# Mutating a minibinder against a Ferrimicrobium response regulator

The starting design was a helical minibinder of 65 residues, modelled against a response regulator transcription factor from Ferrimicrobium. All structures and outcomes here came from computation, not from experiments.

Target: MATILLVTDSPELEEELASTLDADEHTLYALREGREVRAVAQEIQPDVVILDSQIGSMGGIAVCIDLRLEADAGRLEPTRIILLLDRRADVFTARRSGADGYLVKPLNLLMLSDAVETVLDGNLFLDNSYRPLDGSRAVEEASTLVADGK

Starting design: SDEEFVEIEVEKFIEIYKELKDKYDQGQLMMELIAILFEILDKKGIEDELIDKGVKELVKALRNL

The two are predicted to dock like this:
């Protein structure tokens, strides 16, 4: 019925999500590298891209923005994007990235199925819960360099 | 001008990425830099359209590094 591109570097998450989505007769493609997503999406023209936020080389939020850049330039057909977030602190950034939906881990698989159906229908699947961005070690170092004015 | 401020901030963030990309996971580093840039520009009172343009320019630069 729909073509879905799933992007995660967790084999366990990939298997869990694939079994859920396969029951709905969707065609599923899987990737484990964020930097590959642009080219693959251009080739297979997925109806939905599901992006794990914690993927190597290029995080899911960055990939979402990259796909929007390509669509804006006319190099990619617009696609629906669902982000899988590790932390509620990432919700603000996810909302600004242009995604059609997001889910916060740990995932409820019924919510995943609902999110896919929602974005396929042309609607947004957005969590109303919002929290300010929480820091990590990398964020702390990057913030220090920004504040230093370099 | 707001446009100039955004351009300067984007250039700073590109240089920060180049400095840190070998110390941290690149995917996580990009995500955190994007989040920080959104926050800085929003706090500065820059209009949403210009903020989004700046973050897109950051991603465009970083995706090639």
């Amino acid at each position: 019925m729909a073509t879905i591109l799933l992007v995660t570097d967790s084999p366990e998450l990939e298997e869990e999500l694939a079994s859920t989505l396969d029951a709905d007769e969707h065609t599923l493609y899987a990737l484990r590298e964020g930097r590959e997503v642009r080219a693959v999406a251009q080739e297979i023209q997925p109806d939905v891209v599901i992006l794990d936020s914690q993927i190597g080389s290029m995080g899911g939020i960055a990939v979402c923005i990259d796909l929007r850049l390509e669509a804006d330039a006319g190099r990619l057909e617009p696609t629906r994007i669902i982000l899988l977030l590790d932390r509620r602190a990432d919700v603000f950034t996810a909302r600004r990235s242009g995604a059609d939906g997001y889910l916060v881990k740990p995932l409820n698989l019924l919510m995943l199925s609902d999110a896919v159906e929602t974005v396929l229908d042309g609607n947004l699947f957005l969590d109303n819960s919002y929290r300010p961005l929480d820091g990590s070690r990398a964020v702390e170092e990057a913030s220090t360099l920004v504040a230093d004015g370099k | 001008s707001d446009e100039e401020f955004v351009e300067i901030e984007v250039e700073k963030f590109i240089e920060i990425y180049k400095e840190l990309k070998d110390k941290y996971d690149q995917g996580q580093l990009m995500m955190e830099l994007i989040a920080i840039l959104f926050e800085i520009l929003d706090k500065k009172g820059i209009e949403d359209e210009l903020i989004d343009k700046g973050v897109k320019e950051l991603v465009k630069a970083l995706r090639n590094l």

The binder lay against the target mainly through helices 2 and 3. On helix 2, M30, M31 and I34 covered a hydrophobic patch formed by target M58, I61, A62 and I65. Helix 3 supplied complementary charges, pairing D48 and D52 with target R96, K56 with target D72, and R63 with target D66 and E70.

Each round mutated the parent, meaning the best binder so far, and only a superior variant replaced it.

## The edges of the interface and helix 1

Round 1 combined E32D and K60R. Binder E32 had formed a salt bridge with target R87, while K60 grazed target L69. The variant was about level with the parent by the score. The shorter D32 lost its bridge, R60 rested against target L69, and binder Q28 gained a hydrogen bond to target Q54. Gains and losses may have cancelled.

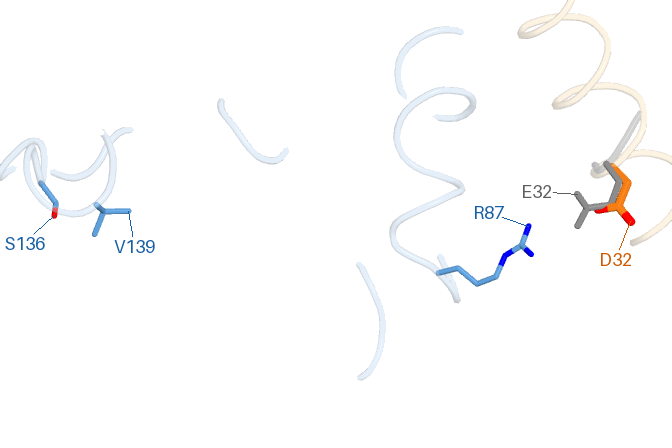
E32D near target R87, S136 and V139, with the old side chain gray, the new one orange and target residues blue. Throughout, dashed lines are the polar contacts of just the one model drawn; only those that persist from model to model count as bonds in the text.

In round 2, K12M and F13M changed helix 1 residues that had no lasting contact with the target. The score was essentially unmoved. Neither methionine engaged the target, which probably explained the indifference.

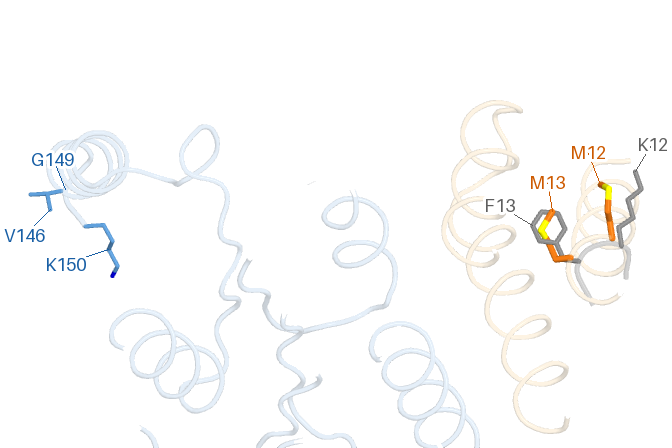
K12M and F13M, shown with target V146, G149 and K150.

Round 3 introduced Q28N, where the glutamine had brushed target Q54, and D48S, where the aspartate had paired with target R96. By the score, little changed. N28 stayed marginal, and S48 hydrogen-bonded to target R96, suggesting that a neutral polar group could stand in for the charge.

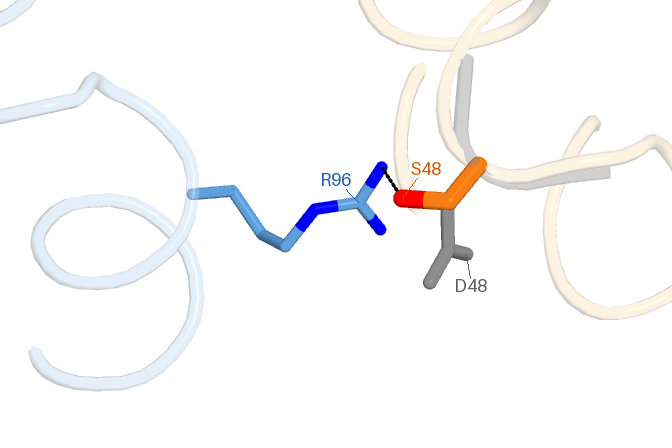
D48S beside target R96.

## Helix 2 and the target backbone around G60

Round 4 brought G27L and A35H. Binder G27 had lightly contacted the target loop at I55, S57, M58 and G59, and A35 had sat against target T93. This variant was inferior by the score. It could not be placed reliably on the target, so its contacts were unknown. Larger side chains may not have fitted where helix 2 approached so closely, though either mutation could have been responsible.

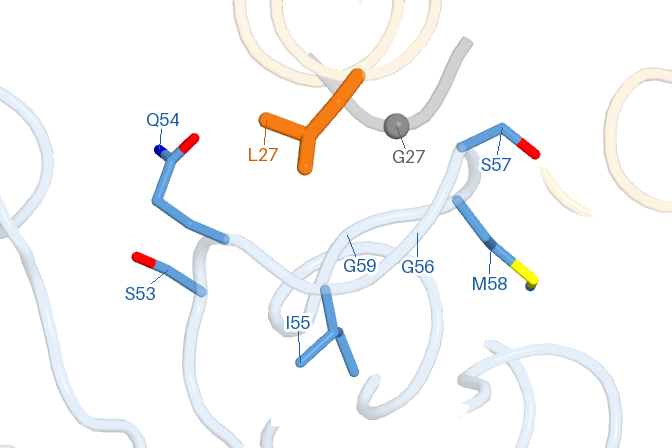
G27L and the target loop from S53 to G59.

Round 5 paired M31D with K56R. Binder M31 had leaned on target I61, while K56 lay against target L69 and bridged to D72. The pair proved superior by the score and entered the parent. D31 nestled against target G59 and I61 and hydrogen-bonded to the backbone of G60, I61 and A62, while R56 kept the lysine's partners.

Those target backbone groups lay at the start of a helix, where exposed amide NH groups and a partial positive charge suit a carboxylate. Capping of this helix was a plausible source of the gain, although a contribution from R56 could not be separated.

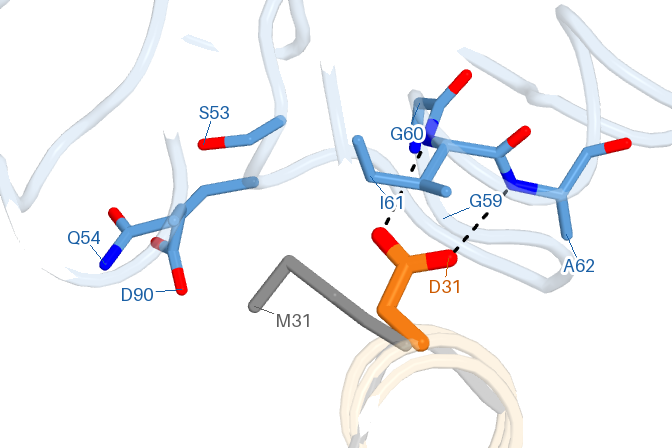
M31D with target G59, G60, I61 and A62.

In round 6, D31N altered that capping aspartate, and K60L replaced a lysine that skimmed target L69. The result was comparable to the parent by the score. N31 hydrogen-bonded to the backbone of target S53, I61 and A62, while L60 hardly reached target L69. A short side chain able to bond to backbone seemed more important at position 31 than the charge itself.

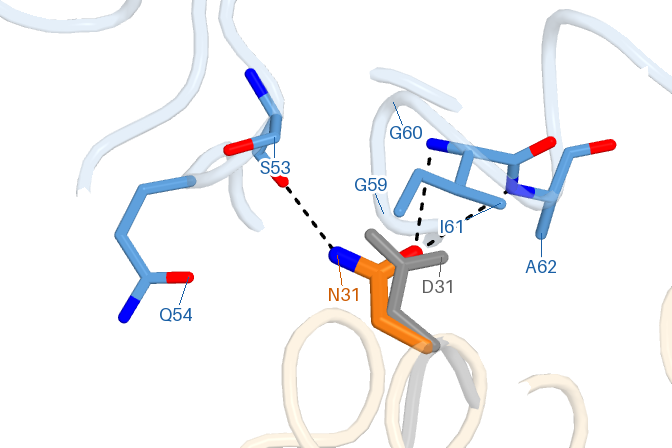
D31N near target S53 and G59 through A62, with the old binder laid onto the new pose.

## The end of helix 3

Round 7 tested L62A and R63K. Binder L62 had only grazed target R35. R63 had bridged to target D66 and E70, rested on M58 and made a backbone hydrogen bond to R35, all close to the target's positive R38 and R75. By the score, the variant was inferior. K63 kept the bridges and the backbone bond, and A62 still grazed target R35, so the contacts did not explain the decline.

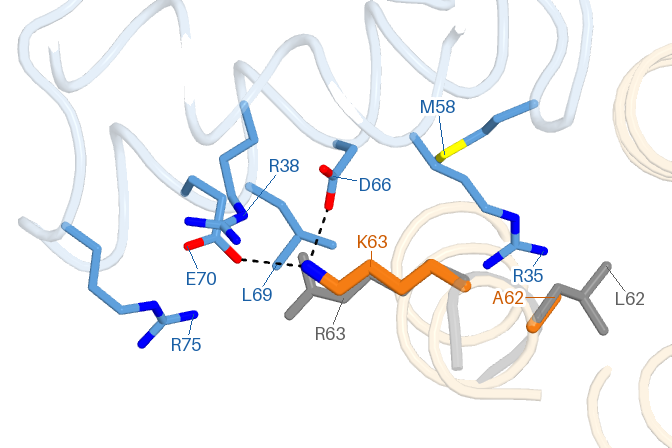
R63K and L62A with target R35, M58, D66 and E70.

Round 8 combined R63Y, at the same bridging arginine, with Y17F, whose tyrosine lightly touched target R35 in this parent. The score put the two designs roughly on a par. F17 made no persistent contact. Y63 gave up the salt bridges but lay against target R38, M58 and D66 and hydrogen-bonded to the R35 backbone. Ring packing and relief from nearby positive charges may have compensated.

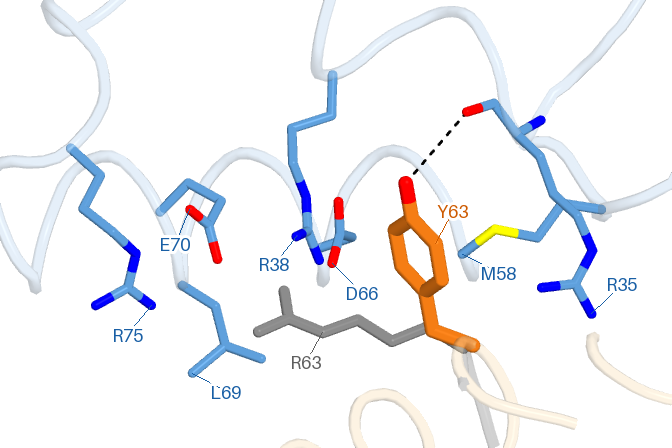
R63Y among target R35, R38, M58, D66 and E70.

Two lysines changed in round 9, through K12I and K60V. Binder K12 had lacked a stable target partner, and K60 had just reached target L69. The variant was superior by the score, and both mutations were carried forward. V60 settled against target L69, binder R63 gained packing with target R38, and I12 stayed out of the interface.

A compact hydrophobic group may have suited the target leucine. Contact alone was not a full explanation, since R60 had also reached it in round 1, and an indirect effect of I12 remained possible.

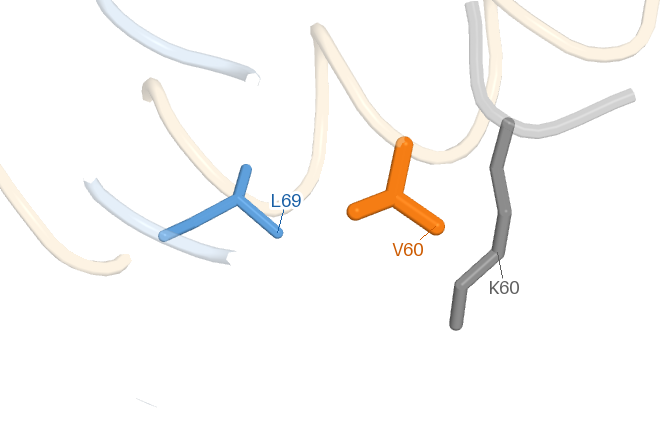
K60V beside target L69.

Round 10 made Q26M and R63Q. Binder Q26 had rested on target S57, while R63 still paired with target D66 and E70. This design was far inferior by the score. M26 stayed on target S57, and Q63 exchanged the salt bridges for hydrogen bonds to target R38 and D66. Binder V59 lost its packing with target D66, as did V60 with target L69. Glutamine offered neither arginine's charge nor tyrosine's broad face, which may have mattered, but Q26M could also have contributed.

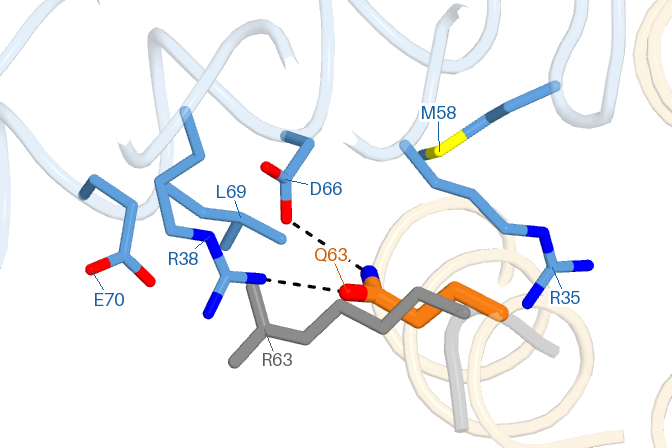
R63Q with target R35, R38, M58, D66 and E70.

## Facing target I65, D72 and R96

In round 11, the mutations were I51T and R56N. Binder I51 had brushed target R96, and R56 had lain along target L69 and paired with D72. The score marked the variant as inferior. T51 remained peripheral. N56 still touched target L69 but lost the salt bridge, and binder V60 lost its packing on that leucine. Reaching target D72 probably called for a long, positive side chain.

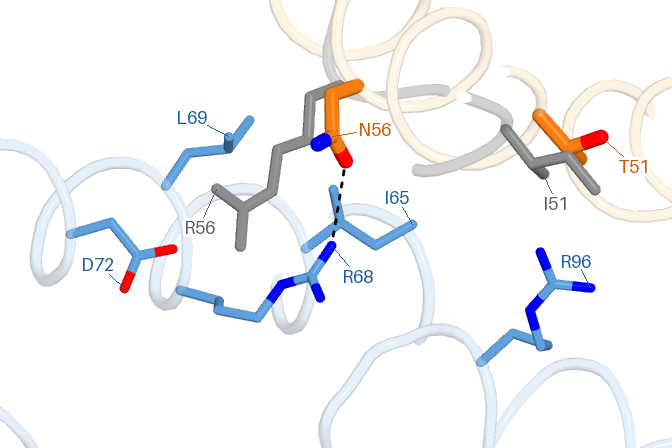
R56N and I51T with target L69, D72 and R96.

Round 12 put in aromatic rings with I34F and I51W. Binder I34 had fitted against target A62 and I65, while I51 sat at the fringe of target R96. The outcome was inferior by the score. F34 kept the same partners, W51 lay against target R96, and binder F38, D42 and V55 picked up contacts with target S97, F92 and I65, respectively. The added contacts did not account for the result, though the extra bulk may have disturbed the fit.

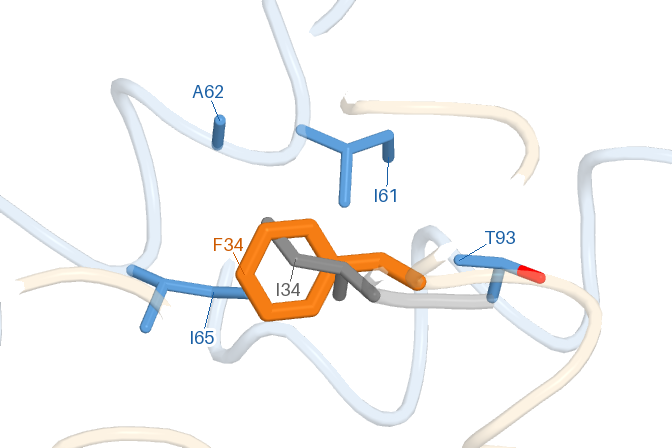
I34F among target I61, A62, I65 and T93.

Round 13 joined E39P to the reversion R56K. Binder E39 had held no regular target contact, whereas R56 engaged target L69 and D72. Against the parent, this pair was inferior by the score. K56 preserved both interactions, and P39 grazed target F92. Proline lacks the backbone NH that a helix uses for hydrogen bonding, so strain in helix 2 was a reasonable suspect, although a preference for arginine at 56 also fitted round 5.

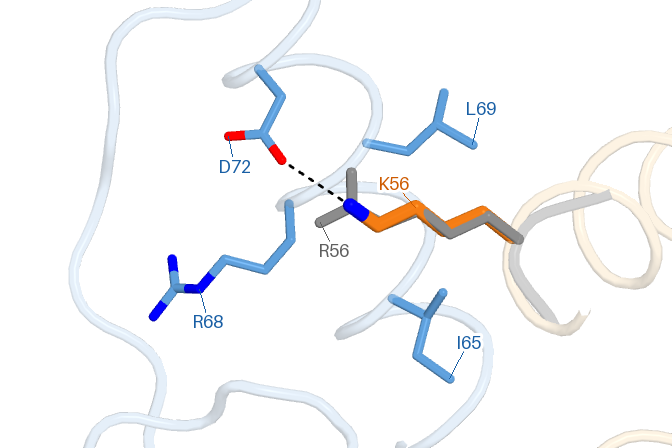
R56K with target I65, R68, L69 and D72.

Round 14 tried D48A and L65W. Binder D48 had bridged to target R96, and the terminal L65 had made glancing contact with target R35. The variant came out inferior by the score. A48 scarcely met target R96, which gained a bridge to binder D42, and W65 remained marginal. Since serine had been tolerated at 48, losing a polar partner there may have been costly, but the tryptophan's effect was not isolated.

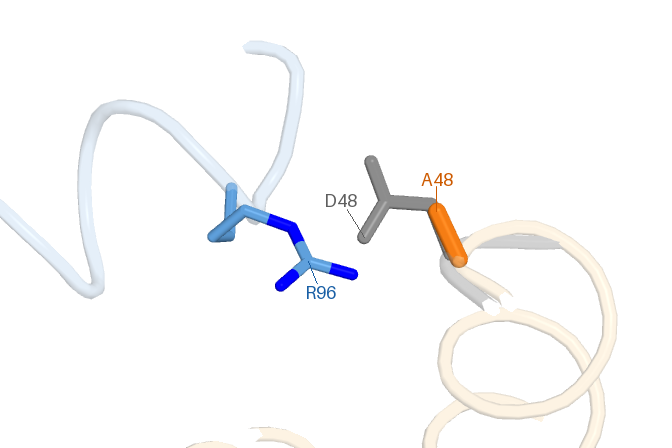
D48A beside target R96.

## Along the face of helix 2

Round 15 combined E32L and F38I. Binder E32 had paired with target R87, and F38 had spanned target I65, T93 and R96. By the score, the design was greatly inferior. L32 had no stable partner, I38 contacted target F92 and R96 but no longer I65 or T93, and binder Y17 lost its hydrogen bond to target R35. The bridge to target R87 had been dispensable in round 1, which made loss of the aromatic ring the likelier cause.

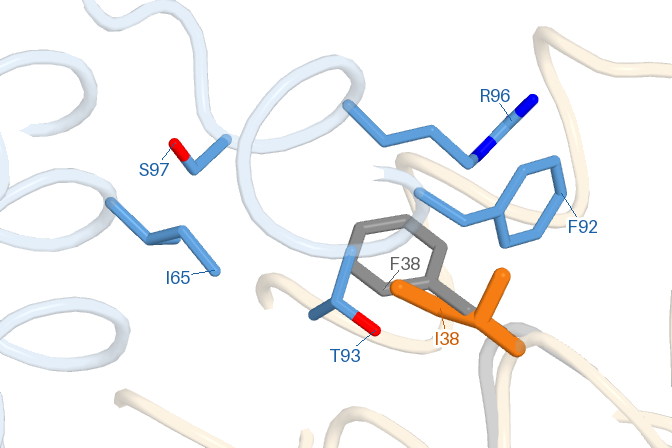
F38I with target I65, F92, T93 and R96.

In round 16, Q26M accompanied D31E. Binder Q26 had leaned on target S57, and D31 had bonded to the backbone of target G60, I61 and A62. The variant was inferior by a wide margin on the score. M26 kept its contact, while E31 retained the bonds to target I61 and A62 but lost that to G60. Glutamate's extra methylene may have spoiled the capping geometry available to aspartate and asparagine. However, Q26M had also featured in the steep decline of round 10 and could have contributed to both.

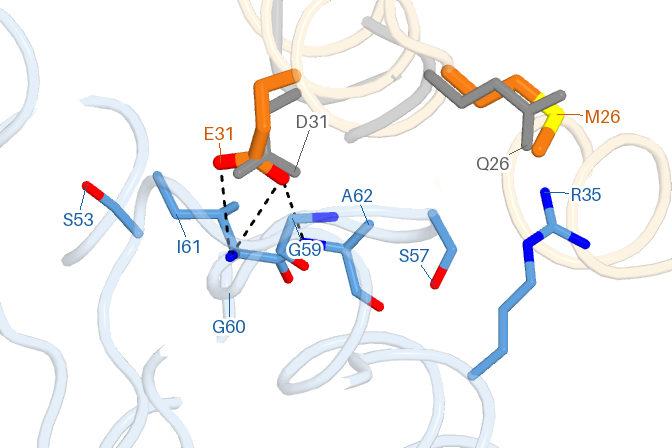
D31E and Q26M with target S57 and G59 through A62.

## What the target wants from a binder

The best design was the parent from round 9, carrying K12I, M31D, K56R and K60V. It was far superior to the starting design by the score, and its interface was predicted with confidence.

Final design: SDEEFVEIEVEIFIEIYKELKDKYDQGQLMDELIAILFEILDKKGIEDELIDKGVRELVVALRNL

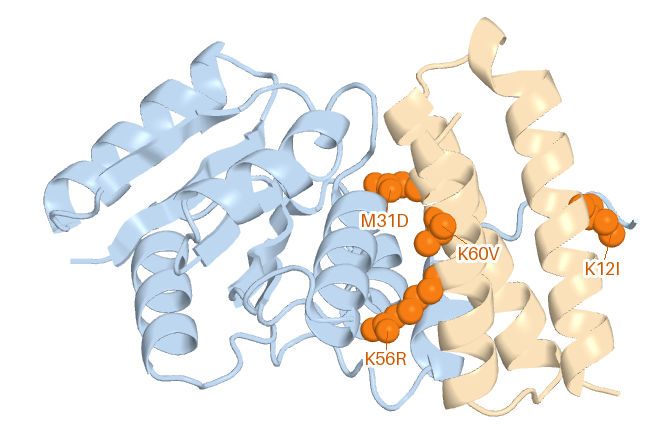
The final complex, with the target pale blue, the binder pale orange and side chains that differ from the start as orange spheres.

On binder helix 2, the predictions favored a short hydrogen-bond acceptor at 31, aspartate or asparagine, facing the start of the target helix at G60. Around it, binder M30, I34 and the aromatic F38 covered target M58, A62, I65 and T93.

On helix 3, they favored a polar residue at 48, alongside D52, for target R96, arginine at 56 for target D72, and valines at 59 and 60 against target I65, D66 and L69. Position 63 accepted arginine or tyrosine, both long side chains with flat ends. Isoleucine at 12 was retained without any direct role in the interface.

The predictions argued against added bulk at binder positions 27, 34, 35 and 51, proline within helix 2, methionine at 26, glutamate at 31, isoleucine at 38, alanine at 48, asparagine at 56, and lysine or glutamine at 63. Because the mutations came in pairs, each of these single-position preferences remained an inference.